# Side-chain replacements in a nanobody against a Hydractinia ankyrin repeat protein

The starting design was a 126-residue nanobody directed at ankyrin repeat domain-containing protein 36B-like isoform X1 from Hydractinia symbiolongicarpus. All structures and outcomes here are a model's predictions, plausible but never checked by measurement.

Target sequence: MKLLLEVPGISLNRRDEDGKTPLYKAVEIRSNNAVKMLLQKGANLLMKARDRRNAFEYALQELGDNSIQMIKYLYNDCGMKDLRKERGKMTFVHLACLARRNIPVTKTLDMLLARENINATEGMGRTALMLATQTNRPDIVQLLLHHHADVMHLDMRLTTAKGYAEPDSEIYKMLDNAMLKVSRKKARAREMEKEVSEQLKKQQQKYKTSTKTVKTATGVEVKVKDPFGKHQNRILPTTTFFK

Starting nanobody: QVQLQESGGGLVQAGGSLRLSCAASGSLFWLYIIGWYRQAPGKEREFVAGINLADNTKYADSVKGRFTISRDNAKNTVYLQMNSLKPEDTAVYYCAVLLNGPLSGLLKAPQKNLYWGQGTQVTVSS

Structure prediction before any mutation:
């Protein structure tokens, strides 16, 4: 395996003074033809520049939706979608949520979220929702909520995404409302479980009253069938409740 | 483990300029909210400037228009450019990492949520 990485094309991966490969530079100037040519010749997409980003990570944060076709190509056709996900490391969803101010990434995020775990955590236990909140990106927060990001998740310091929002901000209100919806759903589910439990108890009590216990002359208790009872002491499992 | 090292302090005449640097080892600065604070002799440590993960900034009123916070992700360094310095700016300057919460947390965070550098002296003479 390692010997294949030493094939002709080593000059294709020569890094400049900023650690940028020709592939990184081709992405930087948005040249789709140069990107395809370099990758067809075996350029290494995984090499990182001094900014600690490879060419795909650069595209996610600096180009975003403005280069969505290049990003789709790199992700779907050049192996980025198949990379092994490392526990505790930033995912592509995290990285897209850290895109520079005013770089649109909602189309990019929609594509990534088809395969990537929206609730994955990085080394401090932060989700993408927490990062988008911390960087004050309402457009990203709204998208992540639309995709059902877990608003109740706690980072390693027991902080929710709302705890990363500026007080009384648009994002704070968005997250507070989303958390209330989760709480209301839980309260309704708990109430429905209580109702079902009470109905089962009443049904069980009804079957109890359908049998009578009679003492014999020797004091032995014997259950007899109530002639007005409909059921024995058995409950059918397929009963459907109408609301 | 993160270690923070401030540099660039020194003696400067009023009206002059200095650029402070805060370098970190071990972690990428662009993943955190970073603040500059200062402490004059006999006074409490006070907020000066902060920068978040997306380069949004916040300044104390006393330094607005004179100080600029910035960062260079390739060098893993945060800068404080201080222009039009006054004798009142004389202090030990500290960089700090905000471990969780929003940018405004630099003003309100409990000390346990801040991780401090060692400090660098700035002295502005009349």
């Amino acid at each position: 395996m390692k010997l294949l990485l030493e094939v002709p094309g080593i000059s294709l991966n020569r890094r400049d003074e900023d650690g940028k490969t020709p592939l990184y530079k081709a992405v930087e100037i948005r040249s789709n033809n140069a990107v395809k040519m370099l990758l067809q010749k075996g350029a290494n997409l995984l090499m990182k520049a001094r900014d600690r980003r490879n060419a795909f990570e650069y595209a996610l944060q600096e180009l975003g939706d403005n280069s969505i076709q290049m990003i789709k190509y790199l992700y779907n056709d050049c192996g980025m979608k198949d990379l092994r996900k490392e526990r505790g490391k930033m995912t592509f969803v995290h990285l897209a949520c850290l895109a520079r101010r005013n770089i649109p990434v909602t189309k990019t995020l929609d594509m990534l979220l088809a395969r990537e775990n929206i609730n994955a955590t990085e080394g401090m236990g932060r989700t993408a929702l927490m990062l988008a909140t911390q960087t004050n990106r309402p457009d990203i927060v709204q998208l992540l909520l639309h995709h059902h990001a877990d608003v109740m998740h706690l980072d390693m310091r027991l902080t929710t995404a709302k705890g990363y929002a500026e007080p009384d901000s648009e994002i704070y209100k968005m997250l507070d409302n989303a958390m209330l919806k989760v709480s209301r759903k839980k309260a309704r589910a708990r109430e429905m479980e209580k109702e079902v439990s009470e109905q089962l108890k009443k049904q069980q009590q009804k079957y109890k009253t359908s049998t009578k216990t009679v003492k014999t002359a020797t004091g032995v208790e014997v259950k007899v069938k109530d002639p007005f009872g409909k059921h024995q002491n058995r409950i059918l499992p397929t009963t459907t409740f109408f609301k | 483990q993160v270690q923070l090292q401030e540099s660039g302090g020194g003696l400067v005449q009023a009206g002059g300029s200095l650029r402070l640097s805060c370098a970190a080892s071990g972690s990428l600065f662009w993943l955190y909210i970073i603040g500059w604070y200062r402490q004059a002799p006999g006074k409490e440590r006070e907020f000066v400037a902060g920068i978040n993960l997306a380069d949004n900034t916040k300044y104390a009123d006393s330094v607005k228009g004179r100080f600029t916070i910035s960062r260079d992700n390739a060098k893993n360094t945060v800068y404080l450019q201080m222009n039009s310095l006054k004798p009142e700016d004389t202090a030990v300057y500290y960089c700090a990492v905000l471990l969780n919460g929003p940018l405004s947390g630099l003003l309100k965070a409990p000390q346990k949520n801040l991780y401090w550098g060692q400090g660098t002296q700035v002295t502005v003479s009349s």

Numbering runs sequentially along each chain, without an antibody scheme. The nanobody's CDR1 lay against target R52, M90, L98, M124, R126 and Q134. CDR2 met target L98, R100, Q134 and T135, while CDR3 reached Q134, R157, T159 and the stretch from Y164 to E166. All replacements were in the nanobody, each made on the current lead, which was initially this design.

## I33V

In CDR1, I33 rested against Q134 on a target helix. With valine there, predicted affinity fell sharply. V33 still touched Q134, so the contacts alone did not explain the drop; one carbon fewer may have loosened the fit.

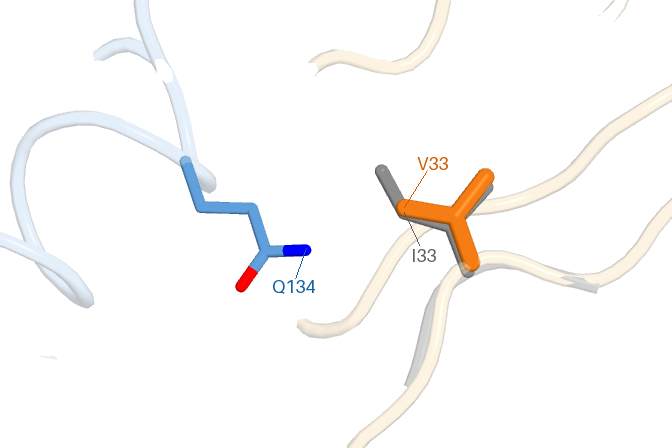
I33V beside target Q134, with the old side chain gray, the new one orange and target residues blue. In every panel, a dashed line is a polar contact in that particular model; the text follows the consensus of the predictions, so the two can differ.

## Y32L+N56S

Y32 in CDR1 lay against target M124, and N56 in CDR2 grazed target T135. The double mutant ranked worse. L32 had no stable contact, and S56 only brushed target R101. Losing the ring against methionine was a plausible cause, although the two replacements were not separated.

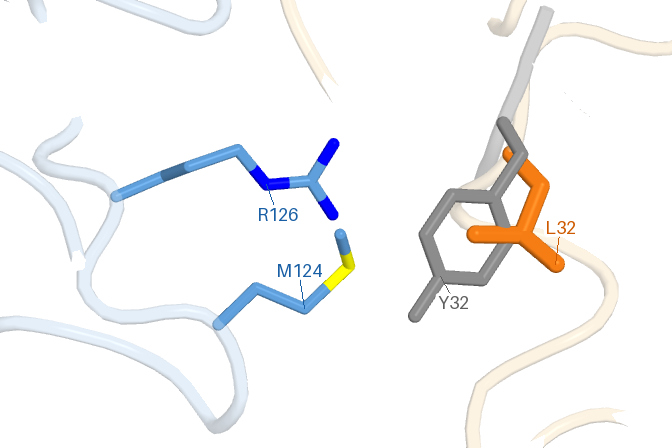
Y32L with target M124 and R126.

## Y32F

Here Y32, the neighbor of target M124, lost only its hydroxyl. Computed binding went up, and this mutant became the current lead. F32 kept the M124 contact. Aromatic rings pair well with methionine, and the hydroxyl may have been costly to shield from water.

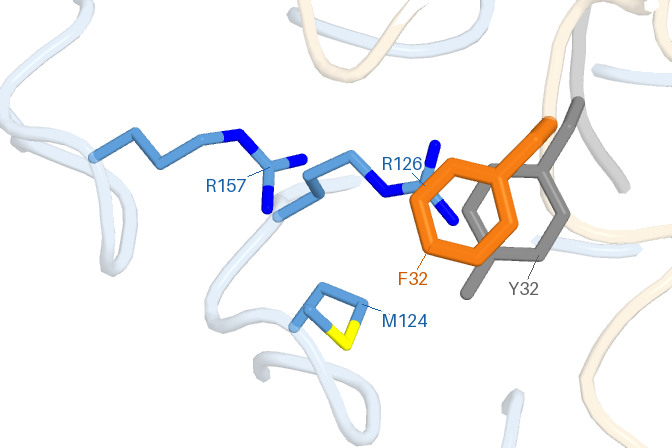
Y32F among target M124, R126 and R157.

## P110N

P110 in CDR3 had no lasting contact with the target. Its replacement by asparagine was predicted to be beneficial and was carried forward. N110 also stayed clear of the target, and nanobody W30 lost a contact with target R52. Neither explained the gain, which may have come from a change in loop conformation.

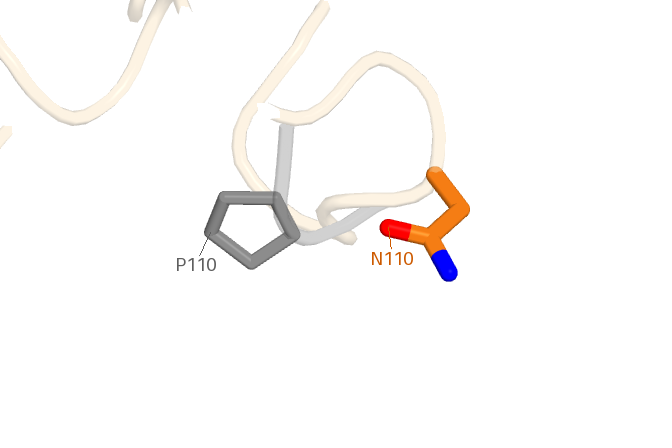
P110N, with the old nanobody laid onto the new pose and no target residue near enough to draw.

## Q111N

The adjacent Q111 likewise lacked a steady partner on the target. Shortening it to asparagine was predicted to be neutral, so the current lead stood. N111 found no partner either. Elsewhere, nanobody W30 regained target R52 and nanobody P102 lost target A165, with little net effect.

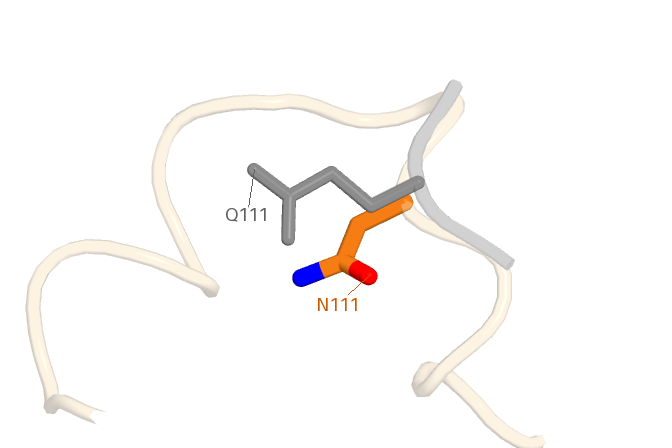
Q111N, with no target residue close enough to show.

## F32Y+S104E

This mutant restored tyrosine at F32, against target M124, and replaced CDR3 S104, whose backbone and side chain hydrogen-bonded to target E166. It ranked far worse, and the model could not place it reliably. Tyrosine had been compatible with the starting pose, so repulsion between E104 and target E166 was the likelier cause, though it was not tested alone.

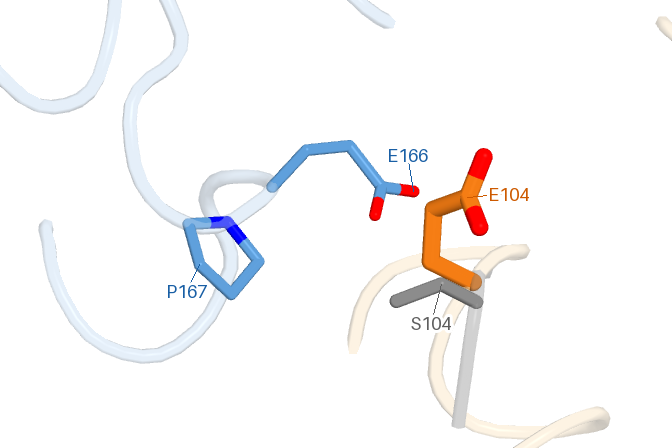
S104E near target E166 and P167, with the mutant laid onto the earlier pose.

## G101L+P102G

In CDR3, the G101 backbone hydrogen-bonded to target Q134, and P102 nestled against target Y164, A165 and E166. Together the replacements were predicted to be strongly deleterious. No dependable pose emerged. Leucine may have crowded the backbone's approach, or glycine may have removed proline's rigidity and contact surface.

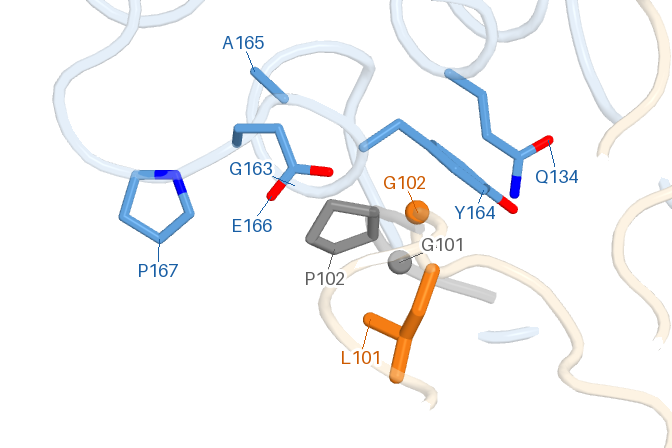
G101L+P102G laid onto the earlier pose, beside target Q134 and G163 through P167.

## D55Y

D55 in CDR2 leaned on R100 in a target loop and formed a salt bridge with it. Predicted affinity was lower with tyrosine. Y55 only skimmed that arginine, and a new hydrogen bond from nanobody N56 to the target T135 backbone apparently did not make up for the lost charge pair.

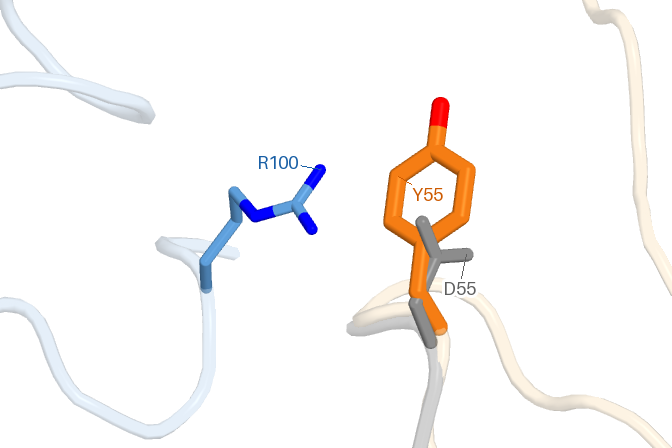
D55Y next to target R100.

## N100R

The nanobody's N100, in CDR3, sat against target R157 and Y164 and hydrogen-bonded to target T159. Computed binding went down steeply with arginine. The pose became too uncertain to read contacts from. A long, positive side chain probably suited neither the space nor the charge beside R157.

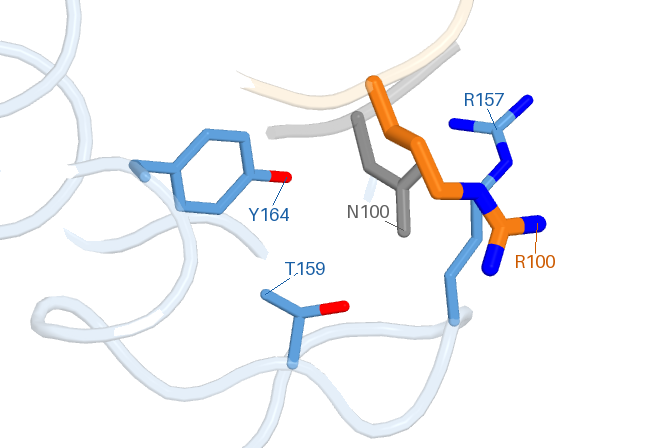
N100R with target R157, T159 and Y164.

## D55N

This replacement kept the size of D55, the salt-bridge partner of target R100, but removed its charge. The mutant ranked far worse. N55 held no consistent contact with the target. Taken with D55Y, this suggested that the negative charge was what mattered here.

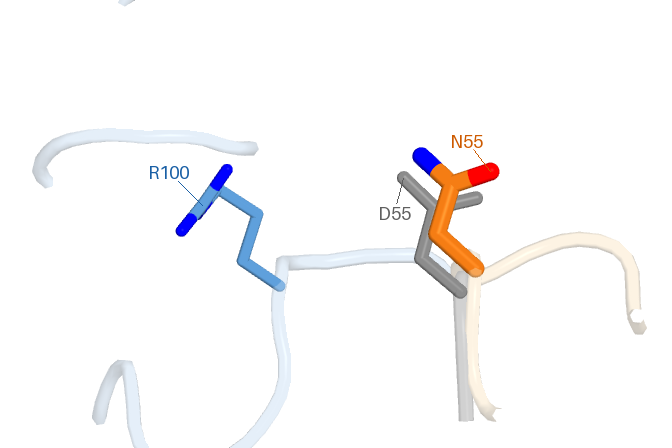
D55N next to target R100.

## P102R

P102, which lay along target Y164, A165 and E166, was changed to arginine on its own. Predicted affinity fell a long way, and no trustworthy pose was found. Although arginine could in principle pair with E166, proline's compact, rigid ring seemed more valuable, consistent with G101L+P102G.

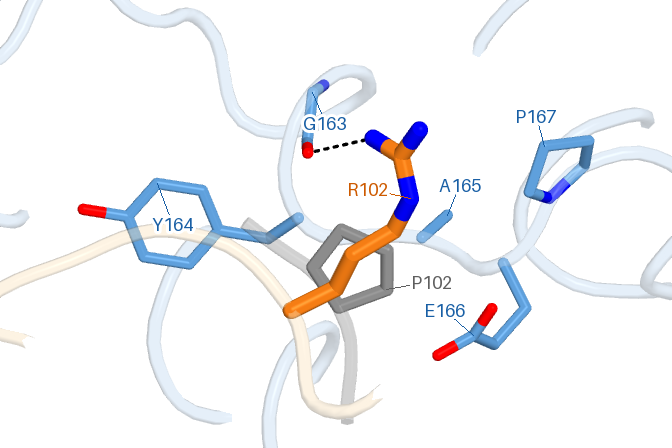
P102R beside target G163 through P167.

## L99P+L103F

In CDR3, L99 touched target R157, and the L103 backbone hydrogen-bonded to target E166. Predicted affinity was higher for this pair, which joined the current lead. P99 and F103 preserved those contacts. New hydrogen bonds linked nanobody N100 to target D155 and nanobody Y115 to target R157, while P102 lost target A165. Proline may have set the loop in a favorable shape, but neither replacement could be credited alone.

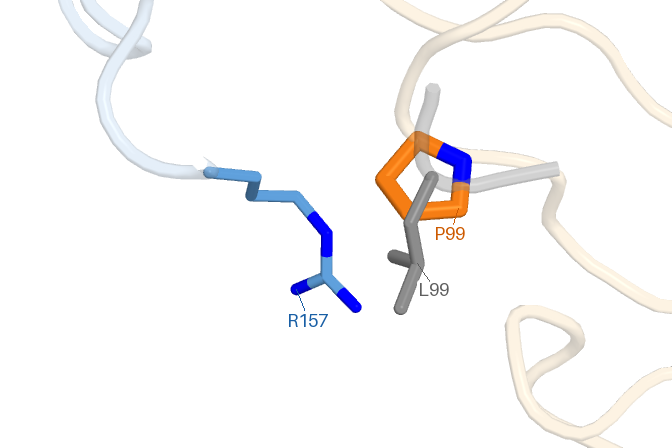
L99P against target R157.

## A54G

The methyl group of A54 in CDR2 rested on T135 in a target helix. Removing it was predicted to be strongly deleterious. G54 made only glancing contact with target R101 and T135. Nanobody N56 gained a hydrogen bond to R101, but D55 fitted less closely against target R100. Glycine probably left a gap and loosened the loop.

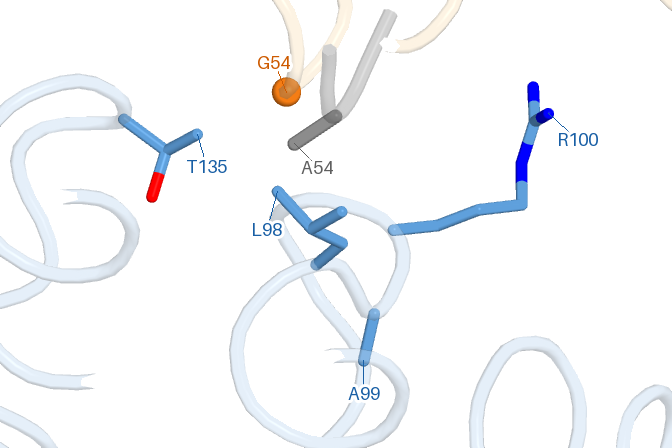
A54G among target L98, A99, R100 and T135.

## N100G

Nanobody N100 now hydrogen-bonded to target D155 and T159 while lying against R157 and Y164. With glycine, computed binding went far down. G100 merely brushed target Q134, R157 and Y164, and the bond from nanobody Y115 to R157 disappeared. Alongside N100R, this pointed to a site needing a compact side chain able to form hydrogen bonds.

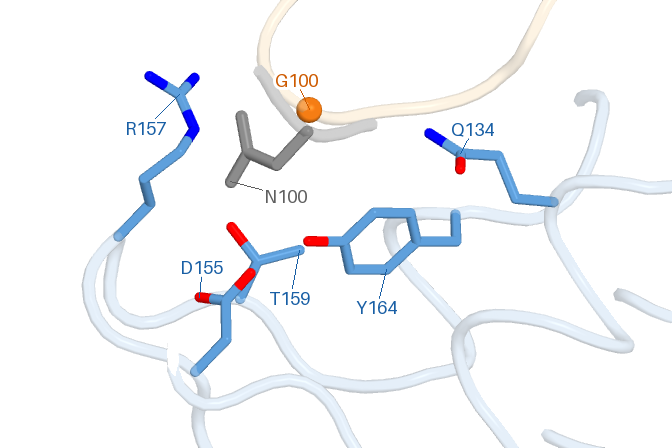
N100G with target Q134, D155, R157, T159 and Y164.

## L28V+L53W

L28 in CDR1 contacted target R52, and L53 in CDR2 contacted target L98. The mutant ranked much worse. V28 no longer reached the target, whereas W53 touched both L98 and T135. The nanobody P99 backbone gained a hydrogen bond to target R126, but D55 sat less snugly on target R100 and framework A74 lost target R50. Valine's shorter reach, tryptophan's bulk or both may have been responsible.

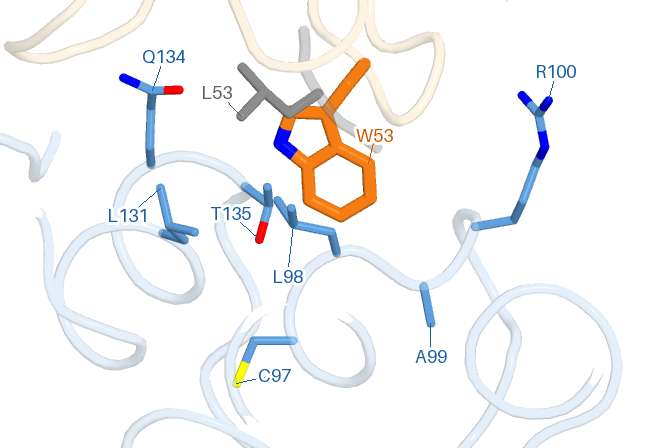
L53W amid target C97 through R100, L131, Q134 and T135.

## The best design

The best design carried Y32F+L99P+L103F+P110N. It ranked far better than the start, with a confidently predicted interface.

Final nanobody: QVQLQESGGGLVQAGGSLRLSCAASGSLFWLFIIGWYRQAPGKEREFVAGINLADNTKYADSVKGRFTISRDNAKNTVYLQMNSLKPEDTAVYYCAVLPNGPFSGLLKANQKNLYWGQGTQVTVSS

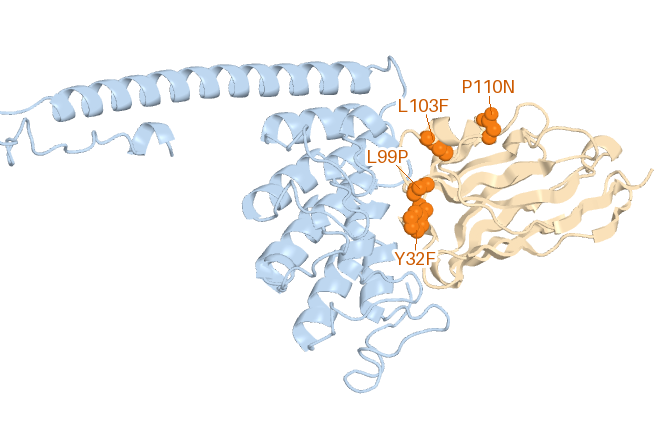
The final complex, with the target pale blue, the nanobody pale orange and side chains that differ from the start as orange spheres.

## What the target wanted

In CDR1, the predictions favored phenylalanine at 32 against target M124, and isoleucine over valine at 33 against target Q134. Nanobody W30 and L31 covered target M90 but were never varied. In CDR2, they favored alanine at 54 on target T135 and negative aspartate at 55 facing target R100. Leucines at 28 and 53, meeting target R52 and L98, were preferred on the evidence of a joint replacement only.

In CDR3, they favored asparagine at 100 among target D155, R157, T159 and Y164, followed by glycine, proline and, at 104, serine, a segment that held target Q134, Y164 and E166. P99 and F103 helped as a pair, and N110 helped without touching the target.

The predictions argued against trimming the side chains at 33, 54 or 100, neutralizing 55, or putting arginine at 100 or 102. More tentatively, they argued against an acidic residue facing target E166.